Substitutions at the interface of a minibinder with archaeal FAD synthase

The binder covers a mixed surface of an archaeal FAD synthase. Hydrophobic side chains from two loops and a helix form a patch, bordered by the acidic and basic residues of that helix and by a separate helical segment carrying an arginine. The starting design is a helical minibinder of 73 residues, which lays its first helix across the patch and its fourth along the charged border.

Target sequence: MKTVMATGTFDIIHPGHGFFLEEARKLGGEDARLVVVLARDSTVRARKRTPIVGEKQRLEVVRMLKPVDEAYLGSETDMFEIVHRIKPDIIAIGPDQKFDVDELRDELRRRGLGCEVRRIEKYRDAELDSTCKIIKRIRSMEFDEDSLKNC

Starting binder sequence: SSETISAHIMFILFEVPEVVERFMRTGEGTPAQREVVERLRQALLALREEDPGEFARIVARRGKRFRLAELLQ

Modelled complex:
């Protein structure tokens, strides 16, 4: 059994998230265990903006996704703590994450963590395949009182 | 501990590198982003005191990209 750890924000879920997690699971083979580590609200806020969905709800939703075996909130200060705890065989990073794969691998090895680091280069095209596209679509739509009545 | 300080530095540089890069290029950032950069500066100063070897390693490898020598001036 190989444990694959994937990271991300997973704000408003879209097909790109599902595809990424399915590809991450495949890295572990037939008996893969996929563990997902979600970025905390404070980290996402610093990076770009306050997430639409708070970290506890994002965690709950990710735990329900078909390819996911386990999910946890990441640290606010120590990215290696969760790696020590999970002891993954493979860390999967997304195509848009700005990690230097070689540098991350070197830092892990210096800390006695022998896991592989793999970037998933494949992606799935879809009309609304990013949280940003979804937000932009919502902002471009007109909602009046009658259209929201049944909320 | 120097391990805790080093991990925090790495967290910032891996998780929010563009915040540091933008600040060093332009001086700009939201209050939260400026606080991240100040925390990086303080952690680097603390690491220099507690573990000069680890400090030197980080600066040698990542110092040019993030202009860490200038940040510490």
């Amino acid at each position: 059994m190989k444990t694959v750890m994937a990271t991300g924000t997973f704000d408003i879920i879209h097909p790109g998230h599902g595809f990424f997690l399915e590809e991450a699971r495949k890295l572990g083979g037939e008996d893969a265990r996929l563990v997902v580590v979600l970025a905390r609200d404070s980290t996402v806020r610093a990076r770009k903006r306050t997430p639409i969905v708070g970290e506890k709800q994002r965690l709950e939703v990710v735990r329900m996704l078909k390819p996911v075996d386990e999910a946890y909130l990441g640290s606010e200060t120590d990215m290696f703590e969760i790696v020590h705890r999970i002891k993954p065989d493979i860390i999967a990073i997304g195509p848009d994450q700005k990690f230097d794969v070689d540098e991350l691998r070197d830092e892990l090895r210096r800390r006695g963590l022998g896991c592989e680091v793999r970037r998933i280069e494949k992606y799935r095209d879809a009309e609304l395949d990013s949280t940003c596209k979804i937000i932009k679509r919502i902002r471009s739509m007109e909602f009046d009182e009658d259209s929201l009545k049944n909320c | 501990s120097s391990e805790t300080i080093s991990a925090h530095i790495m967290f910032i540089l891996f998780e929010v590198p563009e915040v540091v890069e933008r600040f060093m290029r332009t001086g700009e950032g939201t209050p939260a982003q400026r606080e991240v950069v100040e925390r990086l500066r303080q952690a680097l100063l603390a690491l220099r005191e507690e573990d000069p070897g680890e400090f030197a390693r980080i600066v040698a490898r990542r110092g040019k990209r993030f202009r860490l020598a200038e940040l510490l001036q």

All structures and binding outcomes here are model predictions, and experiments might give different results. Each variant is made from, and compared with, the best design so far, called the reference.

1. F14W, in the binder's first helix, is predicted to bind worse. Phe14 sits among target Met79, Phe99, Glu103, Leu104 and Glu107, and tryptophan touches the same residues. The contacts do not explain the loss, although the larger ring may fit this site less comfortably. Phe14 is retained.

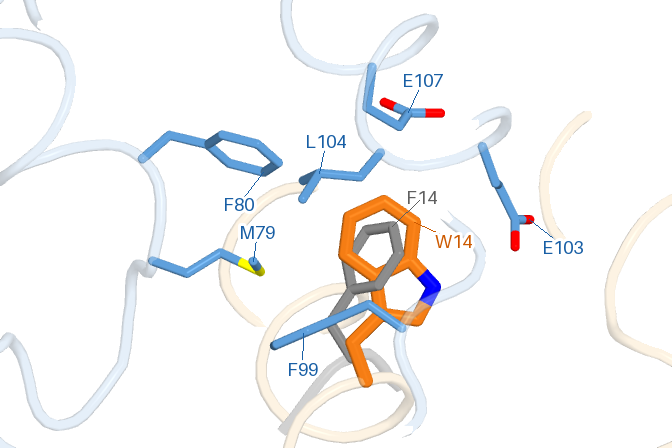
F14W is shown with the old side chain in gray, the new one in orange and target residues, including Met79, Phe99 and Leu104, in blue. Throughout, dashed lines are the polar contacts of just the one model drawn; the description keeps to bonds found in a majority of the models.

2. E15N leaves predicted binding about the same and is not adopted. Asparagine, at the end of the first helix, keeps the backbone hydrogen bond with target Arg47 but gives up the glutamate's salt bridge to it. That charge pair therefore seems to contribute little.

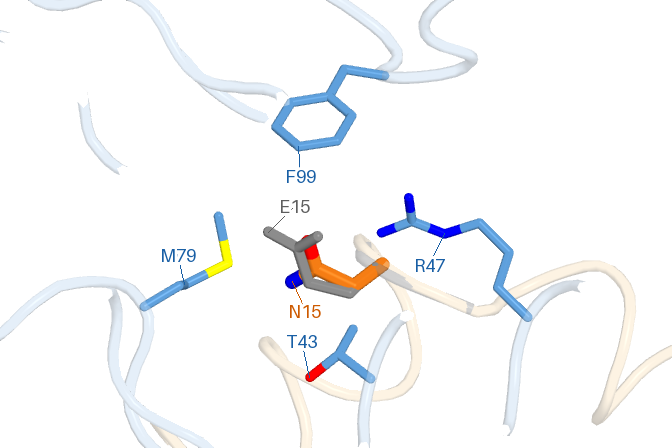
E15N is shown beside target Thr43, Arg47, Met79 and Phe99.

3. With V16F, the modelled interface improves. Val16, in the loop after the first helix, touches only target Arg47, whereas phenylalanine also reaches Thr43 and Ala46. Binder Ala32 gains contact with target Ala46, while binder Phe11 leaves target Thr43. The larger ring probably helps by covering more nonpolar surface on this helical segment. This variant becomes the reference.

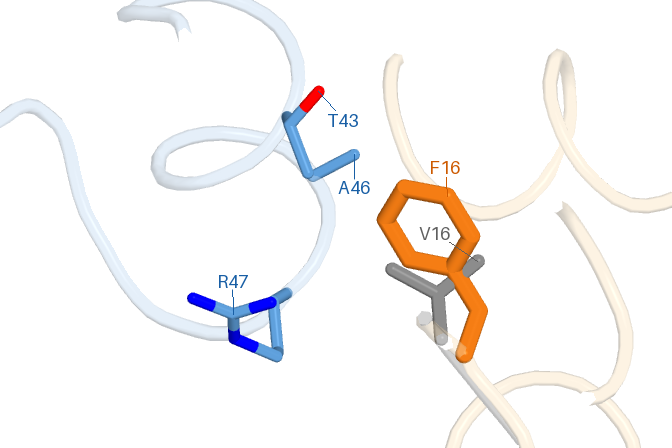
V16F is shown with target Thr43, Ala46 and Arg47.

4. F11V is much less likely to bind, by the model. Phe11 lies against Glu76, Thr77 and Met79 in a target loop. Valine loses Glu76 and touches the stretch from Thr77 to Phe80, while binder His8 loses a hydrogen bond to the loop's backbone. A small, branched side chain presumably cannot replace the ring's broad face, and valine is also less suited to a helix.

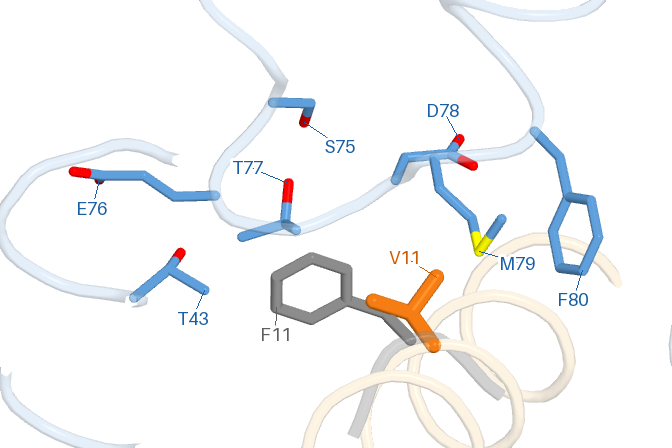
F11V is shown against the target loop from Ser75 to Phe80.

5. E15N/R62Y is predicted to bind better. Asn15 replaces the salt bridge to target Arg47 with hydrogen bonding. In the fourth helix, Arg62 forms salt bridges with target Glu103 and Glu107, whereas tyrosine rests against both and hydrogen-bonds to Glu107. The neutral result for E15N in variant 2 points toward the tyrosine as the source of the gain, but R62Y is not tested alone. Both substitutions join V16F in the new reference.

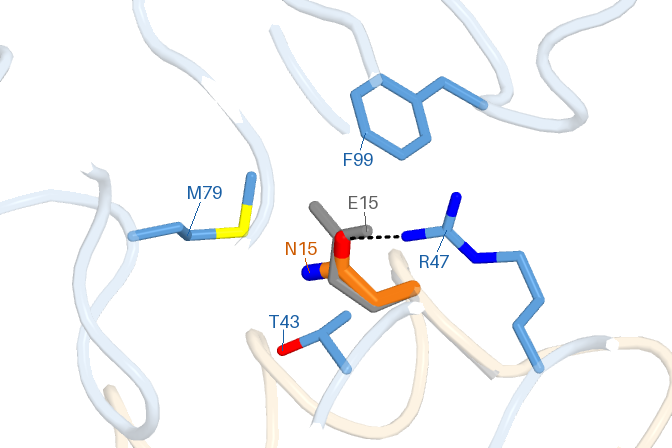
E15N, from the E15N/R62Y pair, is shown near target Thr43 and Arg47.

6. The modelled interface deteriorates with R57E. Arg57, in the fourth helix, forms a salt bridge with target Glu107 and lies against Arg110, despite the positive charges on target Arg110 and Arg111. Glutamate might be expected to suit those arginines, yet it makes no lasting contact with the target. The arginine's interactions appear to outweigh the nearby repulsion.

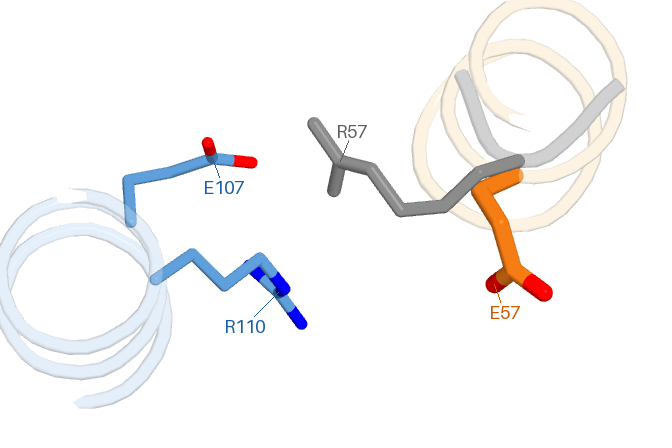
R57E is shown with target Glu107 and Arg110.

7. H8R makes no appreciable difference to predicted binding. His8, in the first helix, rests on target Thr77, which arginine only grazes, and binder Phe11 gains contact with target Ser75. Close packing at position 8 thus seems dispensable. The reference keeps histidine.

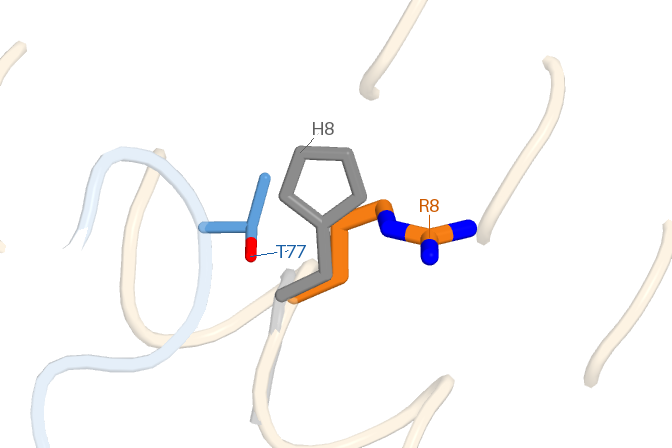
H8R is shown next to target Thr77.

8. By the model, Y62H is less likely to bind. Histidine still touches target Glu103 but loses both the packing and the hydrogen bond that tyrosine makes with Glu107. The shorter side chain probably cannot span the two glutamates, which supports a role for the tyrosine's ring and hydroxyl.

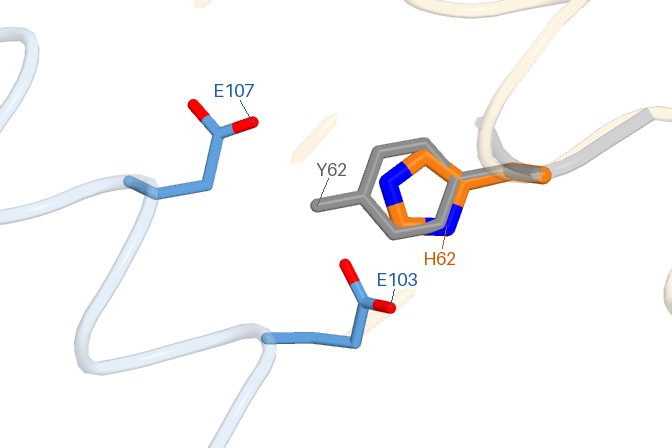
Y62H is shown with target Glu103 and Glu107.

9. M10R is predicted to bind far worse. Met10, in the first helix, lies against target Phe80 and Glu107. Arginine forms a salt bridge with Glu107, but it leaves Phe80 and brings positive charge close to target Arg110 and Arg111. Binder Ser6 loses its hydrogen bond to the target, and binder Glu54 and Arg57 lose their salt bridges. The new charge pair apparently comes at the cost of hydrophobic contact and an existing polar network.

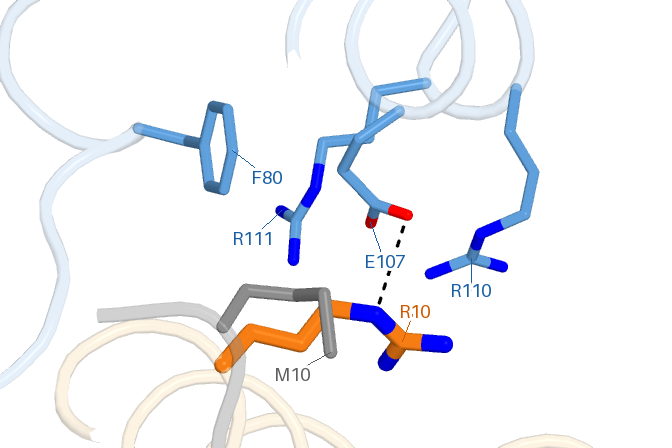
M10R is shown among target Phe80, Glu107, Arg110 and Arg111.

10. With F11M/E54Y, the modelled interface deteriorates sharply. Methionine touches the same target loop residues as Phe11. In the fourth helix, Tyr54 exchanges the salt bridge to target Arg110 for packing against it and hydrogen bonds to Glu107 and Arg110. Loss of the rigid ring, loss of the charge pair or both could be responsible, and this variant cannot separate them.

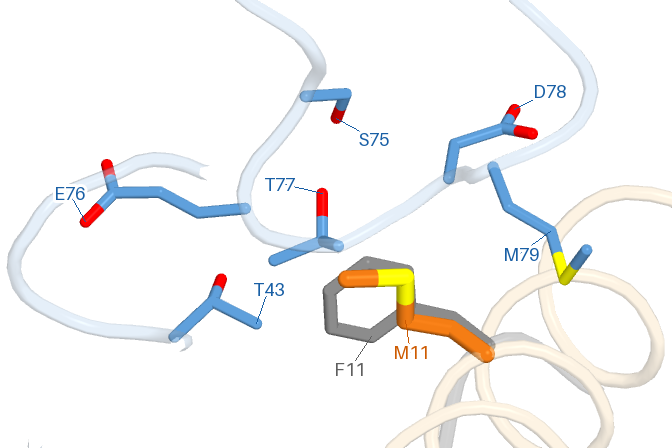
F11M, from the F11M/E54Y pair, is shown near target Glu76, Thr77 and Met79.

11. R57K is predicted to bind worse. Lysine preserves the positive charge but holds no stable contact with target Glu107 or Arg110, and binder Glu54 also loses its salt bridge to the latter. Charge alone seems insufficient here, perhaps because the site needs arginine's reach and flat guanidinium group.

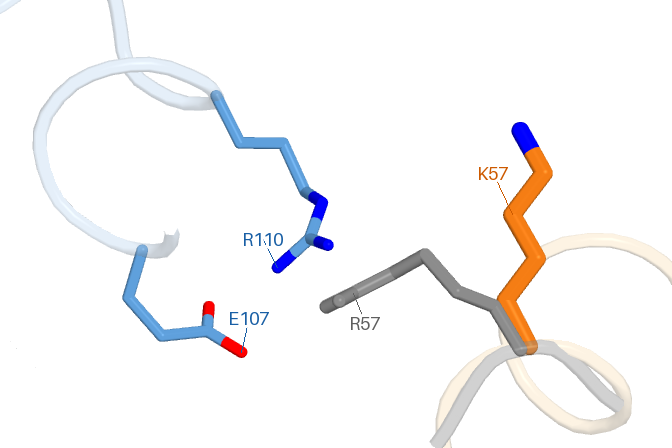
R57K is shown beside target Glu107 and Arg110.

12. H8L makes the design less likely to bind, by the model. Leucine rests on target Thr77 just as histidine does, so the local contact offers no explanation. Elsewhere, binder Phe14 loses contact with target Glu103 and Glu107, and binder Glu18 loses its salt bridge to target Lys98. These changes may reflect a small shift in how the binder sits.

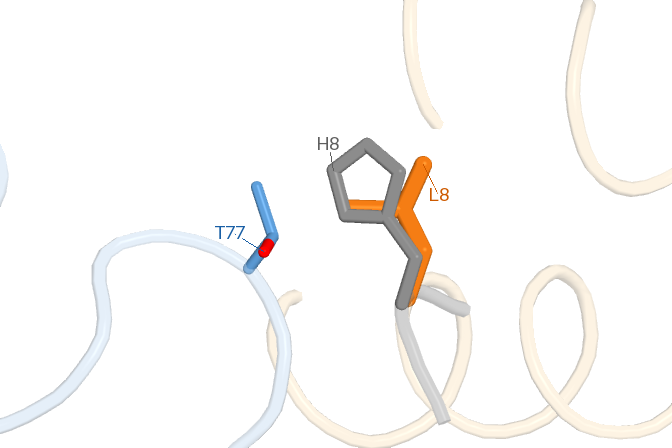
H8L is shown with target Thr77.

13. Predicted binding is far worse for F11Q/R57W. Glutamine keeps the loop contacts of Phe11 and adds hydrogen bonds to the backbone of target Ser75 and Met79. Tryptophan lies against target Arg110 without the salt bridge to Glu107, and binder Tyr62 also loses its hold on that glutamate. The added hydrogen bonds evidently do not compensate, although the loss cannot be assigned to either substitution alone.

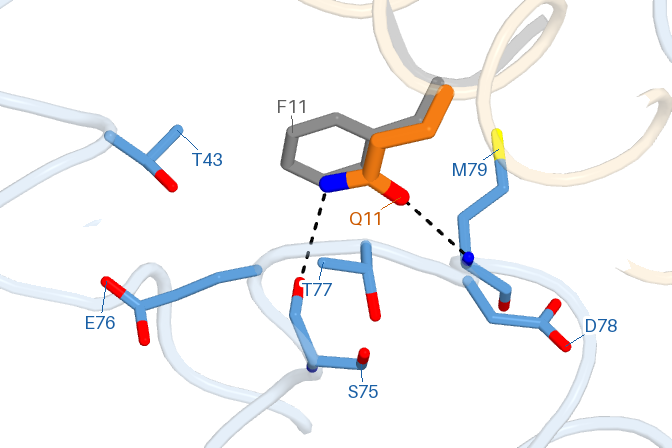
F11Q, from the F11Q/R57W pair, is shown with target Ser75, Glu76, Thr77 and Met79.

14. M10L/E18D is about as likely to bind as the reference, by the model. Leucine preserves methionine's contacts with target Phe80 and Glu107, which suggests that another hydrophobic side chain can serve here. In the second helix, the shorter Asp18 touches target Lys98 without the glutamate's salt bridge. Binder Ser6 also loses its hydrogen bond to target Arg111. Neither substitution is carried forward.

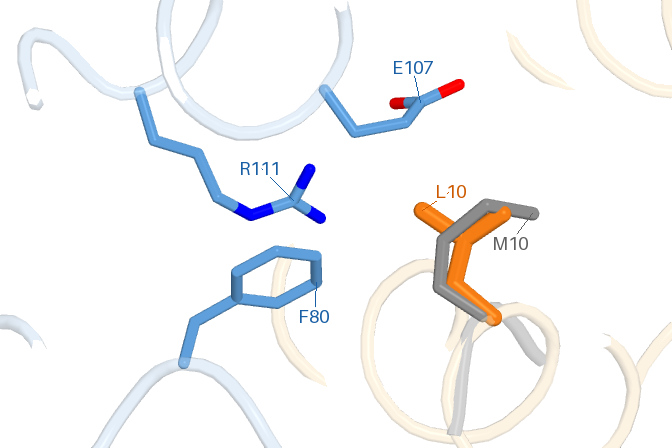
M10L, from the M10L/E18D pair, is shown with target Phe80, Glu107 and Arg111.

15. R57M causes a large deterioration of the modelled interface. Methionine stays against target Arg110 and removes the repulsion at this position, but it cannot form the salt bridge to Glu107. Binder Arg61 pairs with that glutamate instead, without rescuing the design. This again suggests that the bridge from position 57 matters, although the contacts leave unclear why methionine costs more than glutamate or lysine.

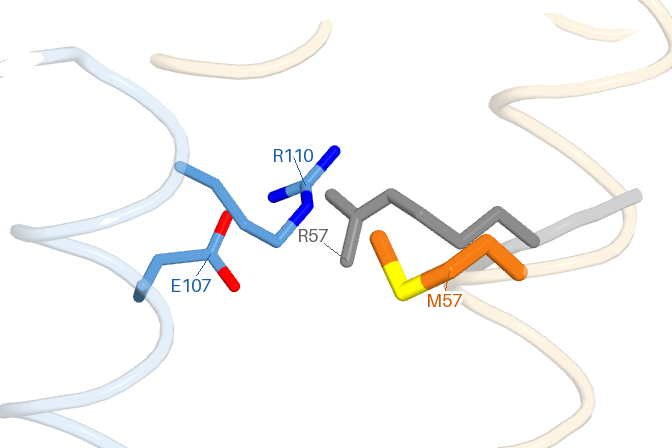
R57M is shown near target Glu107 and Arg110.

16. With R61H, predicted binding is essentially unchanged. Arg61, in the fourth helix, touches target Glu103 and forms a salt bridge with Asp106. Histidine gives up Asp106 and hydrogen-bonds to Glu103, so one polar interaction may stand in for the other. Arg61 is retained.

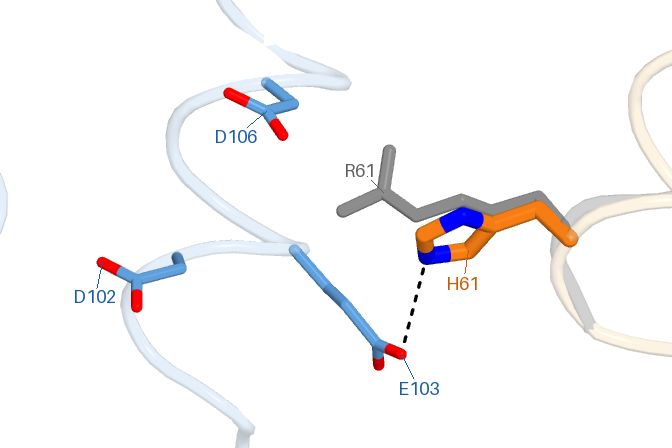
R61H is shown with target Asp102, Glu103 and Asp106.

17. E3D/Q33V is predicted to bind worse. Neither glutamate nor aspartate at binder position 3 makes a persistent contact with the target. Gln33, in the third helix, hydrogen-bonds to the backbone of target Ala46, which valine only brushes. Losing that bond is a plausible cause, but an effect of E3D on the binder's own helix cannot be excluded.

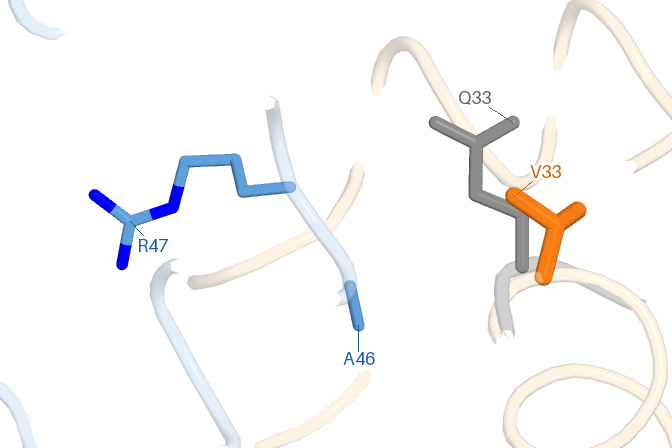
Q33V, from the E3D/Q33V pair, is shown beside target Ala46 and Arg47.

18. The modelled interface neither improves nor deteriorates appreciably with N15H/E18D. Histidine gives up the asparagine's hydrogen bonding to target Arg47 and rests on target Phe99, while Asp18 here keeps the salt bridge to target Lys98. Both positions appear tolerant of these polar exchanges, and the reference stands.

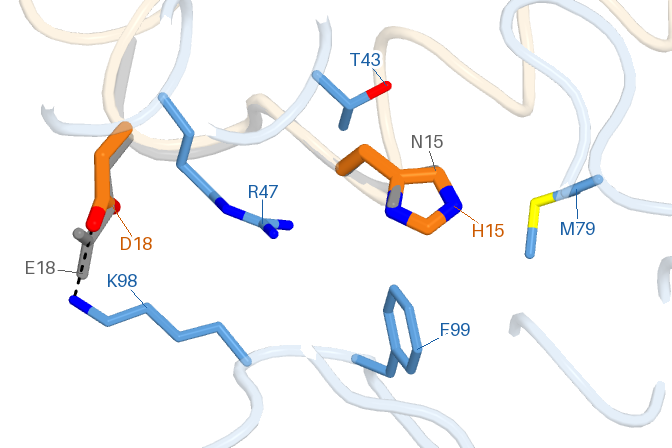
N15H/E18D is shown with target Arg47, Lys98 and Phe99.

The best design overall is variant 5, which carries E15N/V16F/R62Y and is predicted to bind far better than the starting design. Its interface is modelled with confidence.

Final binder sequence: SSETISAHIMFILFNFPEVVERFMRTGEGTPAQREVVERLRQALLALREEDPGEFARIVARYGKRFRLAELLQ

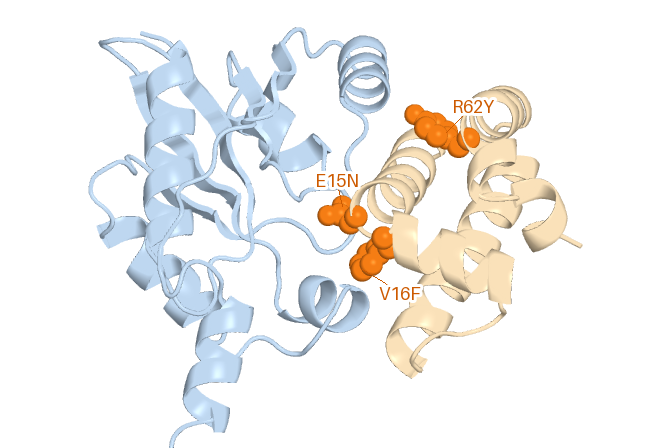
The final complex is shown with the target in pale blue, the binder in pale orange and the side chains changed by E15N/V16F/R62Y as orange spheres.

On this target, the predictions favor a hydrophobic face along the binder's first helix and the loop that follows. Position 10 suits methionine, or apparently leucine, against target Phe80. Phenylalanine is preferred at position 11 on the target loop around Met79, at position 14 near target Phe99 and Leu104, and at position 16 over target Thr43, Ala46 and Arg47.

Along the charged border, the predictions favor side chains that both pack against the target helix and bond to its Glu107, namely arginine at binder position 57 and tyrosine at 62. Binder Gln33 and Glu54 are reasonable to keep, although the evidence for each comes only from paired substitutions. Binder positions 15, 18 and 61 accept the polar alternatives tried, and position 8 accepts arginine but not leucine.

The changes to avoid, by the model, are a positive charge at position 10, a small branched side chain at 11, a bulkier ring at 14, a shorter ring at 62 and replacement of Arg57, even by lysine. A new salt bridge or hydrogen bond does not ensure better predicted binding when existing packing or polar contacts are lost along with it.